The starting design was a 121-residue nanobody set against a loop-rich surface of a biphenyl 2,3-dioxygenase from Chloroflexota. All structures and effects on binding described here were computed rather than measured. Residues are numbered sequentially along each chain, not by an antibody scheme.

The target sequence, which may represent one domain of the enzyme, was: MSNERVASASDIPVGEVRVVECGGRSLAVSNVDGELYAIDNRCTHDDGPLGEGKLRNGRVICPRHGAAFDAKTGRVLSLPAVRNVQAFRVTVDGDDVFIDCEAAS

The starting nanobody sequence was: QVQLQESGGGLVQAGGSLRLSCAASGTTLRIIYMGWYRQAPGKEREFVAAIFDDGDTNYADSVKGRFTISRDNAKNTVYLQMNSLKPEDTAVYYCAVLADGPGRPYGIAYWGQGTQVTVSS

The two are predicted to dock like this:
């Protein structure tokens, strides 16, 4: 497993989602009630950038056509998407956010 | 296989109301999303409203304040109460559901056959 420091935790406020880069991947990192979770940034409907969307009630909502995904698990929660996105393990040490970017689906 | 039974469409005068319903049956999978889309002649199908299995809702801006979506999870049935109807609401309305289950890599989408809503001046 390969953990990469990808962000400062303070840059990802509660209730928000941000794009981070990790091992050449673009990921969407969400702060759900003080805990950070990471999923692939690419919406399975249209490759839309999930981390530029919204976090609402634990769902990351794609900014293009509104497909929703579980912020913690990457499971698809709404049309028009039908496929899950991959989730990644997040570790926080102080203000440092680390992600295992080689975790596969 | 899932069957979607839509009802409630028809002809109504502007300012009137209709209530659409859609019952989903024939699946052992969990229905995690139920919603309505519509398509007017010569236009693309557009989102109207949706409700998640936890009761959270989402509406298109053009229907907010006039339409209300609700669901009865025991019956796997979604309802769309349409008030203050306008001629521009005229369309075929389609019920759509997303079903899923543990360990599956994707959800399964089901679409109804559509019900006509016509709003006359």
């Amino acid at each position: 497993m390969s953990n990469e420091r990808v962000a400062s935790a303070s840059d990802i406020p509660v209730g928000e989602v941000r794009v981070v880069e990790c091992g050449g991947r673009s990921l969407a990192v969400s702060n759900v009630d003080g805990e950070l979770y990471a999923i692939d940034n690419r919406c399975t409907h249209d490759d839309g950038p999930l981390g530029e969307g919204k976090l609402r009630n634990g769902r990351v909502i794609c900014p293009r056509h509104g497909a929703a995904f579980d912020a913690k698990t990457g499971r698809v929660l709404s049309l028009p998407a039908v496929r899950n996105v991959q989730a990644f393990r997040v570790t926080v040490d102080g203000d440092d956010v680390f992600i295992d970017c080689e975790a596969a689906s | 296989q899932v069957q979607l039974q839509e009802s409630g469409g028809g002809l109504v005068q502007a300012g009137g109301s209709l209530r659409l319903s859609c019952a989903a049956s024939g699946t052992t999978l969990r229905i995690i999303y139920m919603g309505w889309y519509r398509q007017a002649p010569g236009k693309e199908r557009e989102f109207v409203a949706a409700i998640f299995d936890d009761g959270d809702t989402n509406y298109a801006d053009s229907v907010k304040g006039r339409f209300t979506i609700s669901r009865d999870n025991a019956k796997n049935t979604v309802y769309l109460q349409m008030n203050s109807l306008k001629p521009e609401d005229t369309a075929v309305y389609y019920c759509a559901v997303l079903a899923d289950g543990p360990g599956r890599p994707y959800g399964i989408a089901y679409w109804g056959q559509g019900t006509q809503v016509t709003v006359s001046s």

The site combined an uncharged stretch, Val76 to Leu79, with several arginines. Binder residues Ile32 and Tyr33 in CDR1, Phe52 in CDR2, Leu98 in CDR3 and Trp111 in the framework rested against that stretch. The binder's Asp54 formed a salt bridge with target Arg59, its Asp56 with target Arg56 and Arg59, and its Asp100 with target Arg75. Backbone hydrogen bonds tied CDR2 to target Arg56, and CDR3 to target Arg75, Val82 and Asn84.

The first design, p.Thr57Asp/p.Gly107Ala, was predicted to be a better binder than the starting sequence. Binder position 57 in CDR2 kept its backbone hydrogen bond to target Arg56, as did position 107 in CDR3 with target Val82. Aspartate may have suited the positive surroundings, and alanine may have steadied the loop, but neither was tested alone. This design became the parent sequence, on which further mutations were made.

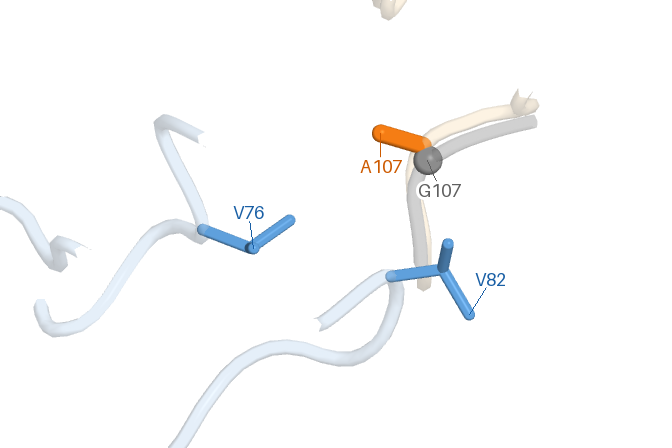
The p.Gly107Ala mutation, with the old residue in gray, the new in orange, and target Val76 and Val82 in blue. Dashes in these pictures mark polar contacts in a single prediction; the description keeps to bonds found in a majority of the models.

Against the target, p.Ile32Leu/p.Asp57Pro/p.Ala107Val was computed to perform worse than the parent sequence. In CDR1, Leu32 lost the contact isoleucine had made with target Leu77 and only grazed target Arg75 and Val76. Binder Pro57 and Val107 preserved their backbone hydrogen bonds, and the valine added packing against target Val76 and Val82. Losing the Leu77 contact was a plausible cost, although the removed charge or the bulkier valine could also have contributed.

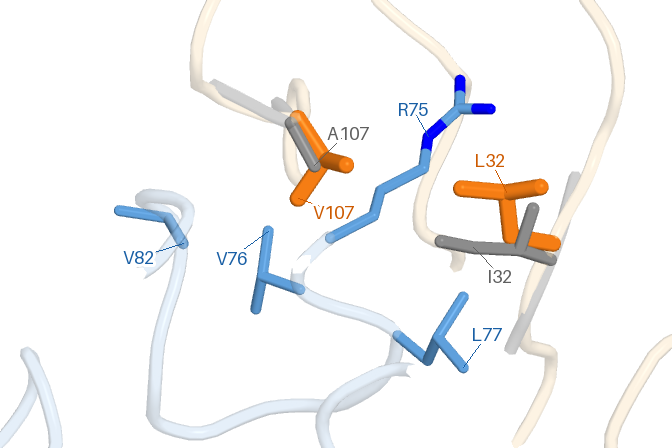
The p.Ala107Val and p.Ile32Leu mutations beside target Arg75, Val76, Leu77 and Val82.

With p.Leu98Phe, the nanobody was expected to bind less strongly. In the parent sequence, Leu98 of CDR3 lay against target Ser78 and Leu79, and the phenyl ring extended this to Val76, Leu77 and Val82. Binder Phe52, however, lost its contact with target Ala68. The larger side chain may have disturbed neighbouring packing, so that touching more of the target did not mean fitting it better.

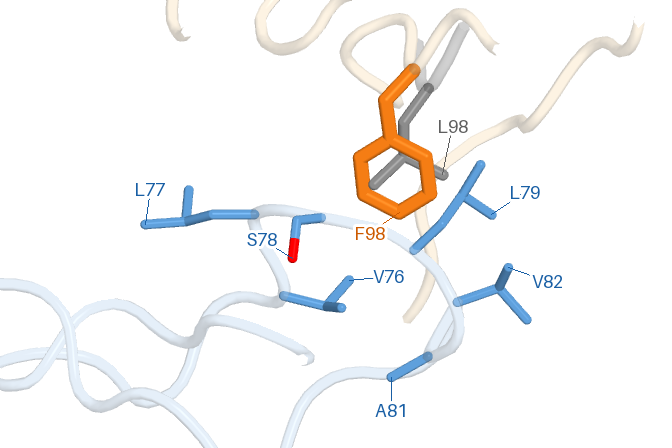
The p.Leu98Phe mutation among target Val76 to Leu79, Ala81 and Val82.

The p.Phe52Asp design was a worse predicted binder than the parent sequence. The CDR2 ring had spanned target Arg59, Ala68, Leu77 and Ser78, whereas aspartate offered only a salbridge-forming carboxylate to Arg59. Even beside an arginine, a complementary charge apparently could not replace broad aromatic packing.

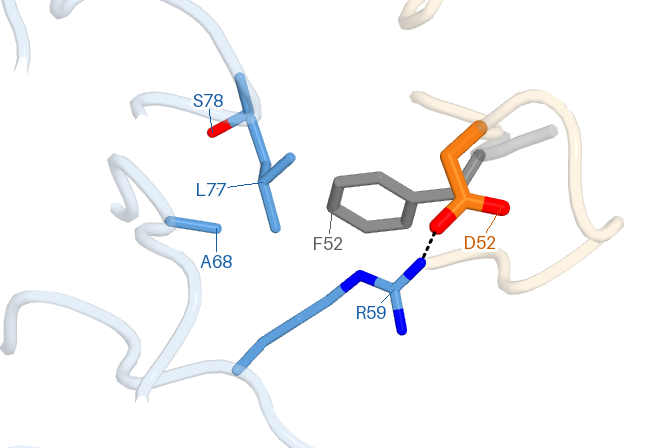
The p.Phe52Asp mutation with target Arg59, Ala68, Leu77 and Ser78.

In the model, p.Tyr33Phe/p.Phe52Ile/p.Tyr106Glu performed worse than the parent sequence. Binder Phe33 still met target Ser78 and Leu79, and Glu106 in CDR3 stayed against target Arg83 while gaining a salt bridge to it. Binder Ile52 reached only target Arg59. That reduced coverage was the likeliest cause, suggesting that hydrophobicity alone was insufficient at this position.

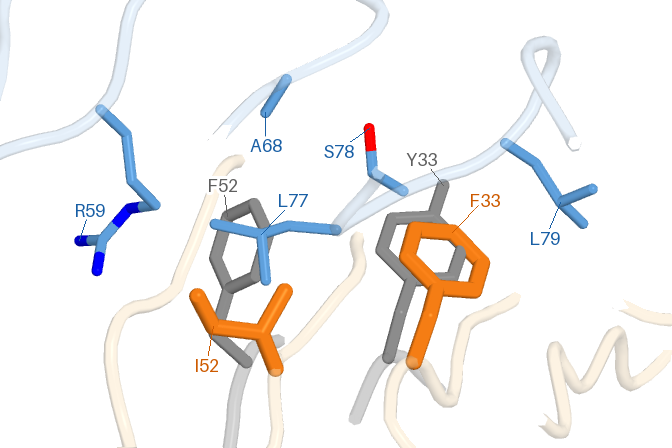
The p.Phe52Ile and p.Tyr33Phe mutations with target Arg59, Ala68 and Leu77 to Leu79.

Introducing p.Asp56Thr was predicted to weaken binding. The CDR2 aspartate had paired with target Arg56 and Arg59 and hydrogen-bonded to target Asn57, while threonine merely brushed Asn57 and Arg59. The neighbouring binder Asp57 also lost its backbone hydrogen bond to target Arg56. A neutral hydroxyl seemed a poor substitute for a carboxylate shared between arginines.

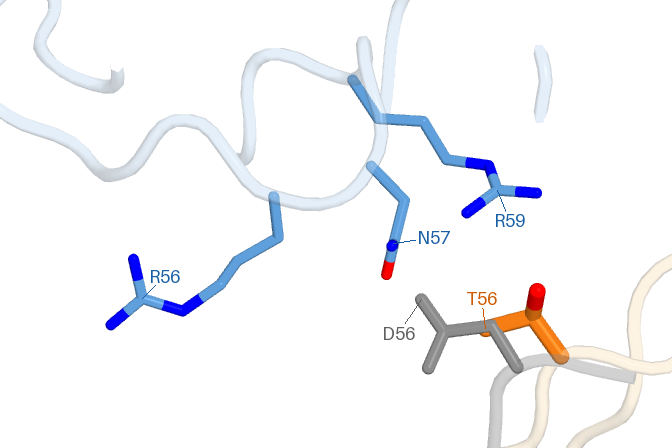
The binder's p.Asp56Thr mutation beside target Arg56, Asn57 and Arg59.

The p.Phe52Glu/p.Val97Met/p.Asp100Trp design was modelled as a poorer binder than the parent sequence. Binder Glu52 packed and paired with target Arg59 but gave up the ring's other contacts. In CDR3, Met97 lost a marginal contact with target Leu79, and Trp100 lay against target Arg75 without the former salt bridge. The backbone hydrogen bond from binder Asp57 to target Arg56 also disappeared. These losses could not be weighed separately.

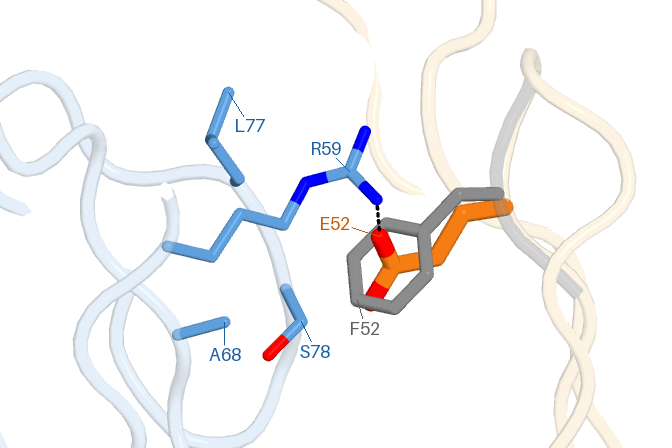
The p.Phe52Glu mutation with target Arg59, Ala68, Leu77 and Ser78.

Against the target, p.Asp100Thr/p.Gly101Arg/p.Ala107Trp was predicted to perform far worse than the parent sequence. The nanobody could not be placed reliably, so its new contacts were unknown. These CDR3 mutations removed the acidic partner of target Arg75, put a positive charge near that arginine, and added a large ring where the backbone had bonded to target Val82. Any of them might have disrupted the fit.

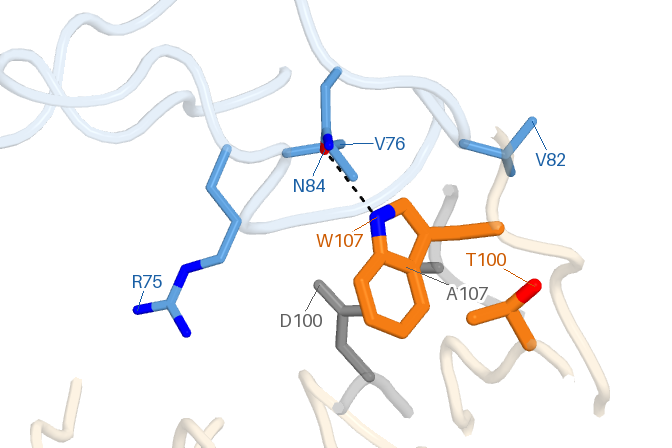
The p.Ala107Trp and p.Asp100Thr mutations with target Arg75, Val76, Val82 and Asn84.

With p.Ile32Arg/p.Asp54Glu, the nanobody was expected to bind much less strongly, and its position on the target was again uncertain. In the parent sequence, Ile32 had rested on target Leu77 and Asp54 had paired with target Arg59. Arginine brought positive charge to a hydrophobic contact on an already basic surface, while glutamate kept the charge but lengthened its reach. The arginine seemed the more disruptive, on chemical grounds alone.

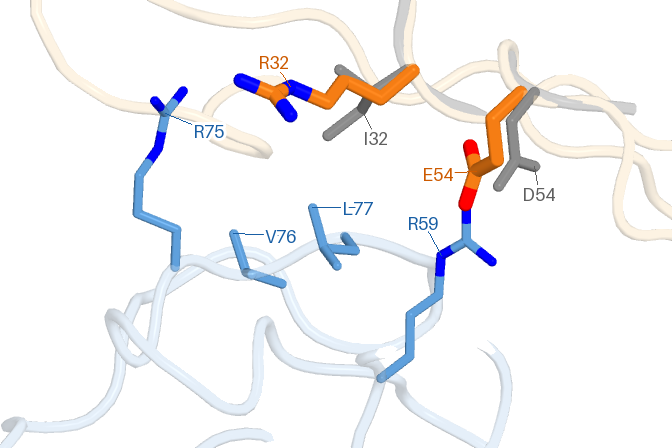
The p.Asp54Glu and p.Ile32Arg mutations, laid onto the earlier design's pose, with target Arg59, Arg75, Val76 and Leu77.

The p.Asp100Leu design was computed to be a worse binder than the parent sequence. Leucine still lay against target Arg75 but could not form the salt bridge. Because this CDR3 mutation was made alone, it suggested more directly than the earlier combinations that the negative charge mattered here.

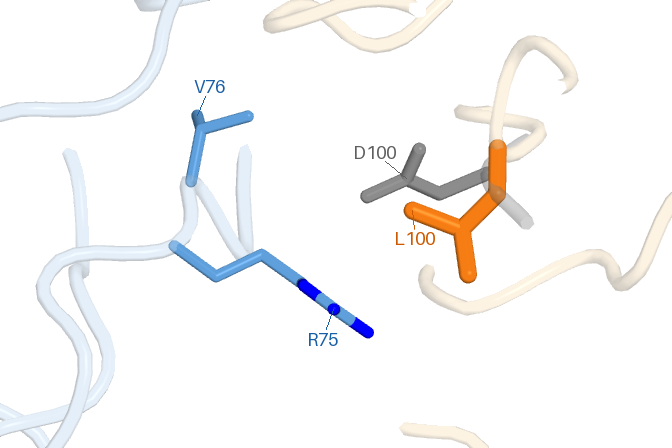
The p.Asp100Leu mutation beside target Arg75 and Val76.

The p.Ile32Val/p.Tyr106Glu design performed on par with the parent sequence in the predictions. Binder Val32, β-branched like isoleucine, kept the contact with target Leu77 that leucine had lost. Binder Glu106 rested against target Arg83 as tyrosine had, this time without a salt bridge. Both substitutions appeared tolerable, but neither was carried forward.

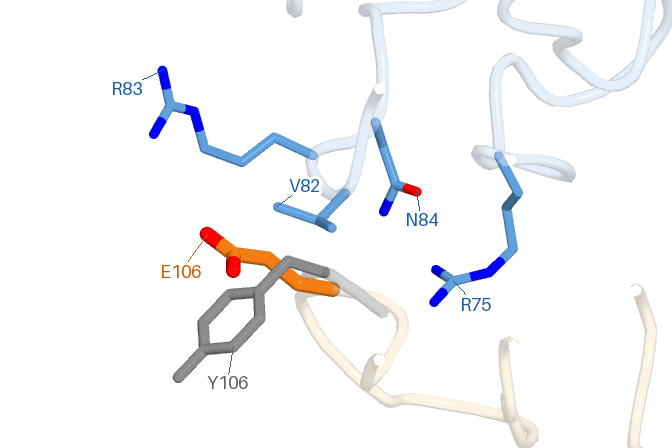
The p.Tyr106Glu mutation with target Arg75, Val82, Arg83 and Asn84.

Carrying p.Pro105Lys, the nanobody was expected to bind about as strongly as before. The backbone hydrogen bond between this CDR3 position and target Asn84 survived the change of side chain. The adjacent binder Arg104 now lay against target Arg75, where added packing and like-charge repulsion may have offset each other. The parent sequence was retained.

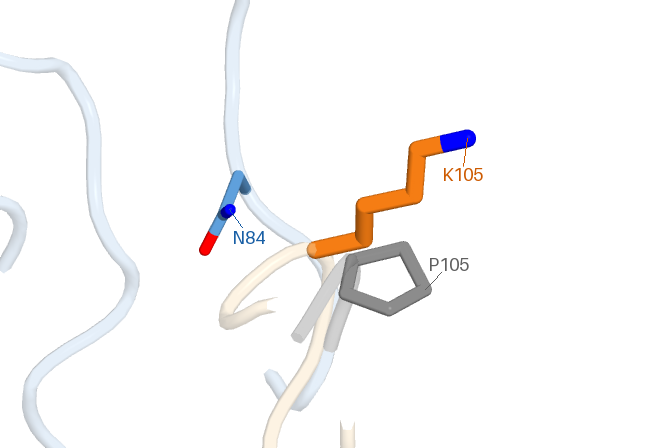
The p.Pro105Lys mutation beside target Asn84.

The p.Ile32Val/p.Asp53Gly design was predicted to be about as good a binder as the parent sequence. Binder Val32 again met target Leu77, and position 53 in CDR2 had no persistent target contact as either residue. Binder Gly101 regained a backbone hydrogen bond to target Arg75 without evident benefit, and the mutations were set aside.

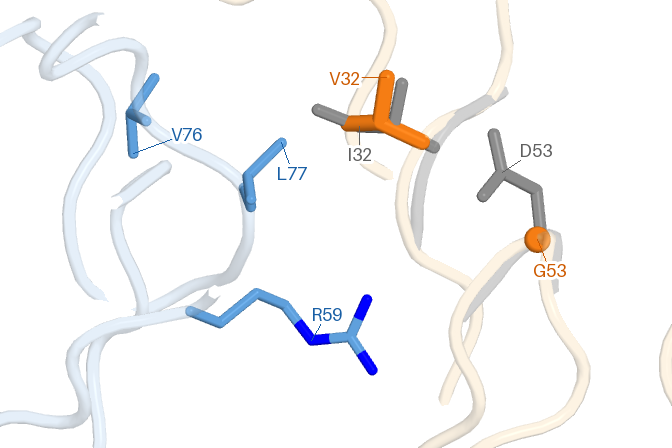
The p.Ile32Val and p.Asp53Gly mutations with target Arg59, Val76 and Leu77.

Against the target, p.Phe52Tyr/p.Asn58Asp/p.Gly101Pro was computed to perform better than the parent sequence. Binder Tyr52 preserved the aromatic packing across target Arg59, Ala68, Leu77 and Ser78. Asp58 in CDR2 came into glancing contact with target Arg56, and Pro101, like the glycine before it, only skimmed target Arg75. Further along CDR3, Tyr106 gained a backbone hydrogen bond to target Arg75, and the bond between Pro105 and target Asn84 now joined backbone to backbone. The added hydroxyl, the extra negative charge or a stiffer loop could each have helped, and all three mutations entered the parent sequence.

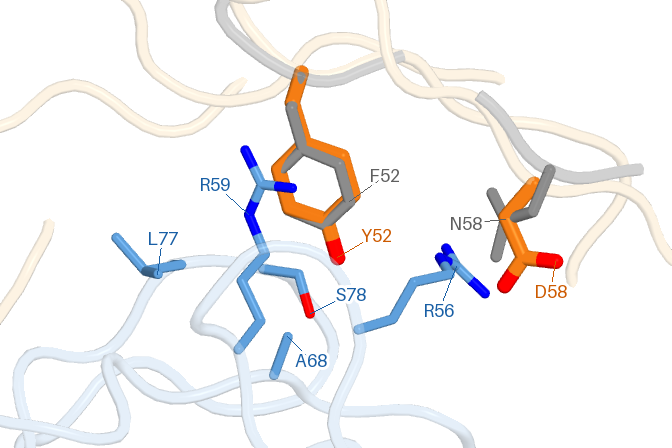
The p.Phe52Tyr and p.Asn58Asp mutations with target Arg56, Arg59, Ala68, Leu77 and Ser78.

Introducing p.Arg104Glu left predicted binding about as strong. Reversing a CDR3 charge near target Arg75 might have seemed favourable, but both residues made only a backbone hydrogen bond to it. The side chain apparently contributed little, and the mutation was not kept.

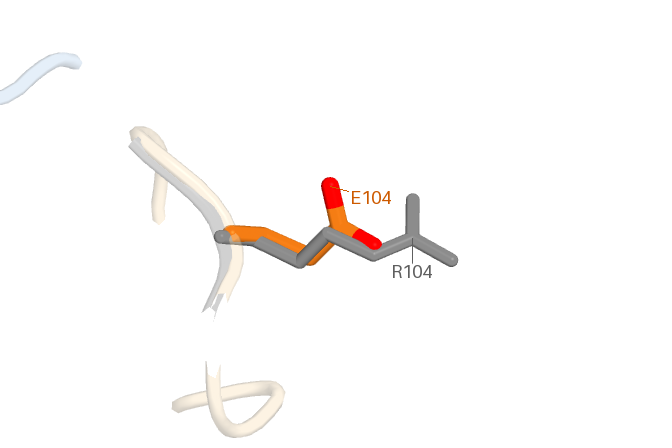
The p.Arg104Glu mutation, with no target residue close enough to be drawn.

The p.Ala109Pro design was a better predicted binder than the parent sequence. Alanine at this CDR3 position had made only faint contact with target Leu79 and Val82, whereas the proline ring settled against Val82. The gain belonged to this mutation alone and probably reflected added hydrophobic packing, perhaps with a more restrained backbone. It was carried forward.

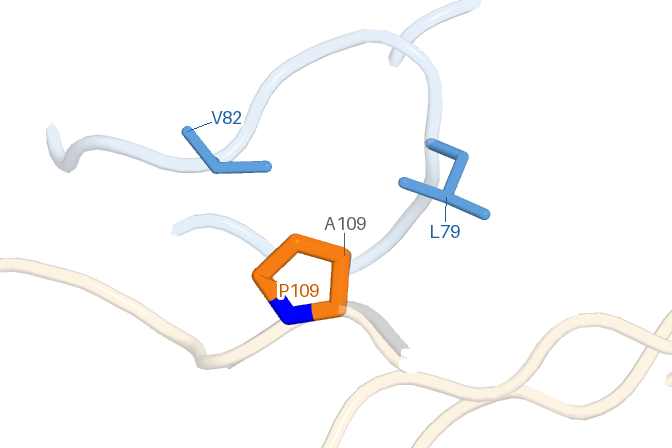
The p.Ala109Pro mutation beside target Leu79 and Val82.

In the model, p.Tyr52Arg/p.Leu98Met performed far worse than the new parent sequence. Binder Arg52 replaced the aromatic packing with a positive charge close to target Arg59, and binder Ile32 lost its hold on target Leu77. Binder Met98 kept leucine's contacts with target Ser78 and Leu79, making the arginine the more probable cause. A new salt bridge between binder Asp58 and target Arg56 did not compensate.

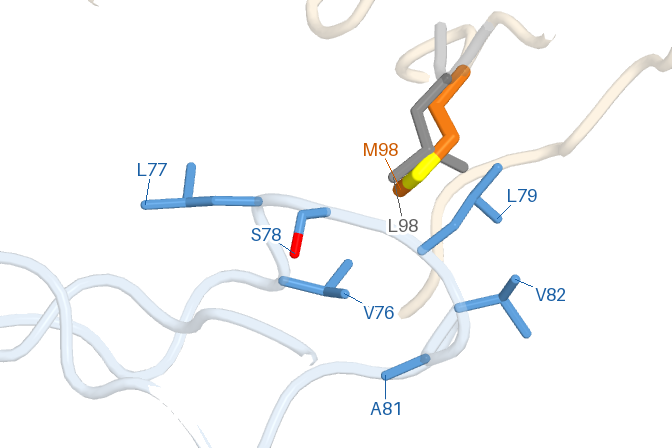
The p.Leu98Met mutation among target Val76 to Leu79, Ala81 and Val82.

With p.Tyr52Gly/p.Gly103Arg, the nanobody was expected to bind less strongly. Binder Gly52 retained none of the ring's contacts, and binder Asp57 lost its backbone hydrogen bond to target Arg56. Position 103 in CDR3 made no lasting contact before or after, so the missing ring was the simplest explanation.

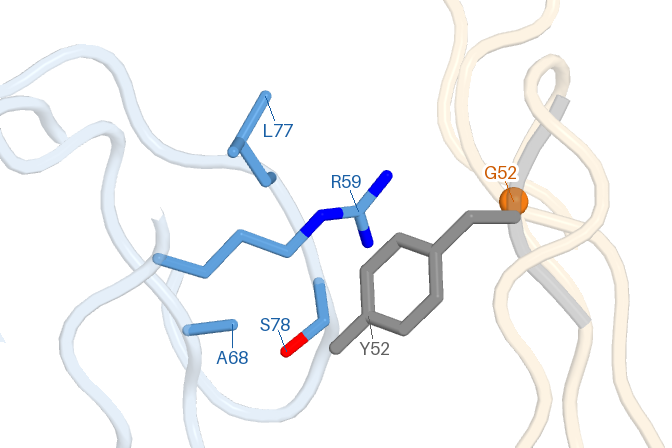
The p.Tyr52Gly mutation with target Arg59, Ala68, Leu77 and Ser78.

The best design overall was p.Phe52Tyr/p.Thr57Asp/p.Asn58Asp/p.Gly101Pro/p.Gly107Ala/p.Ala109Pro. It was predicted to bind far better than the starting nanobody, through a confidently modelled interface.

Its sequence was: QVQLQESGGGLVQAGGSLRLSCAASGTTLRIIYMGWYRQAPGKEREFVAAIYDDGDDDYADSVKGRFTISRDNAKNTVYLQMNSLKPEDTAVYYCAVLADPPGRPYAIPYWGQGTQVTVSS

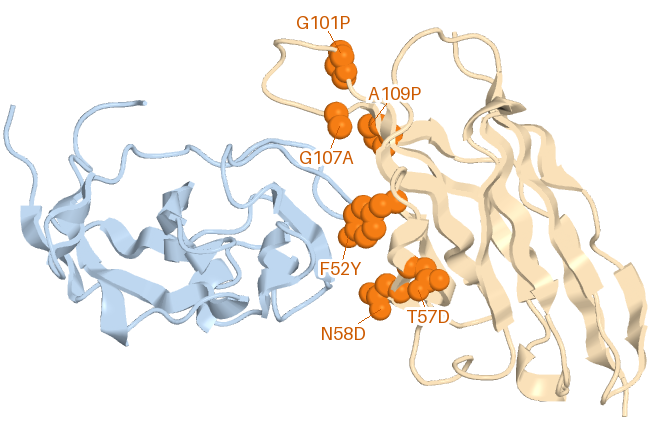
The whole final complex, with the target in pale blue, the binder in pale orange and the side chains that differ from the start as orange spheres.

Taken together, the predictions favoured a binder that covered the target's uncharged stretch and met the surrounding arginines with acidic side chains. On the binder, this meant phenylalanine or tyrosine at 52, isoleucine or valine at 32, and leucine at 98, with Tyr33 packed alongside. Aspartate was favoured at 56, facing target Arg56 and Arg59, and at 100, facing target Arg75. Binder Asp54 also paired with target Arg59 but was never varied alone. Beside target Val82, the best design used a small alanine at 107 and a proline at 109, while binder positions 53 and 104 to 106 appeared more permissive. The predictions disfavoured trading the ring at 52 for a charge or a smaller side chain, neutralising 56 or 100, and placing phenylalanine at 98. Less certainly, because these mutations came in combinations, they also argued against bulk at 107 and arginine at 32, 52 or 101.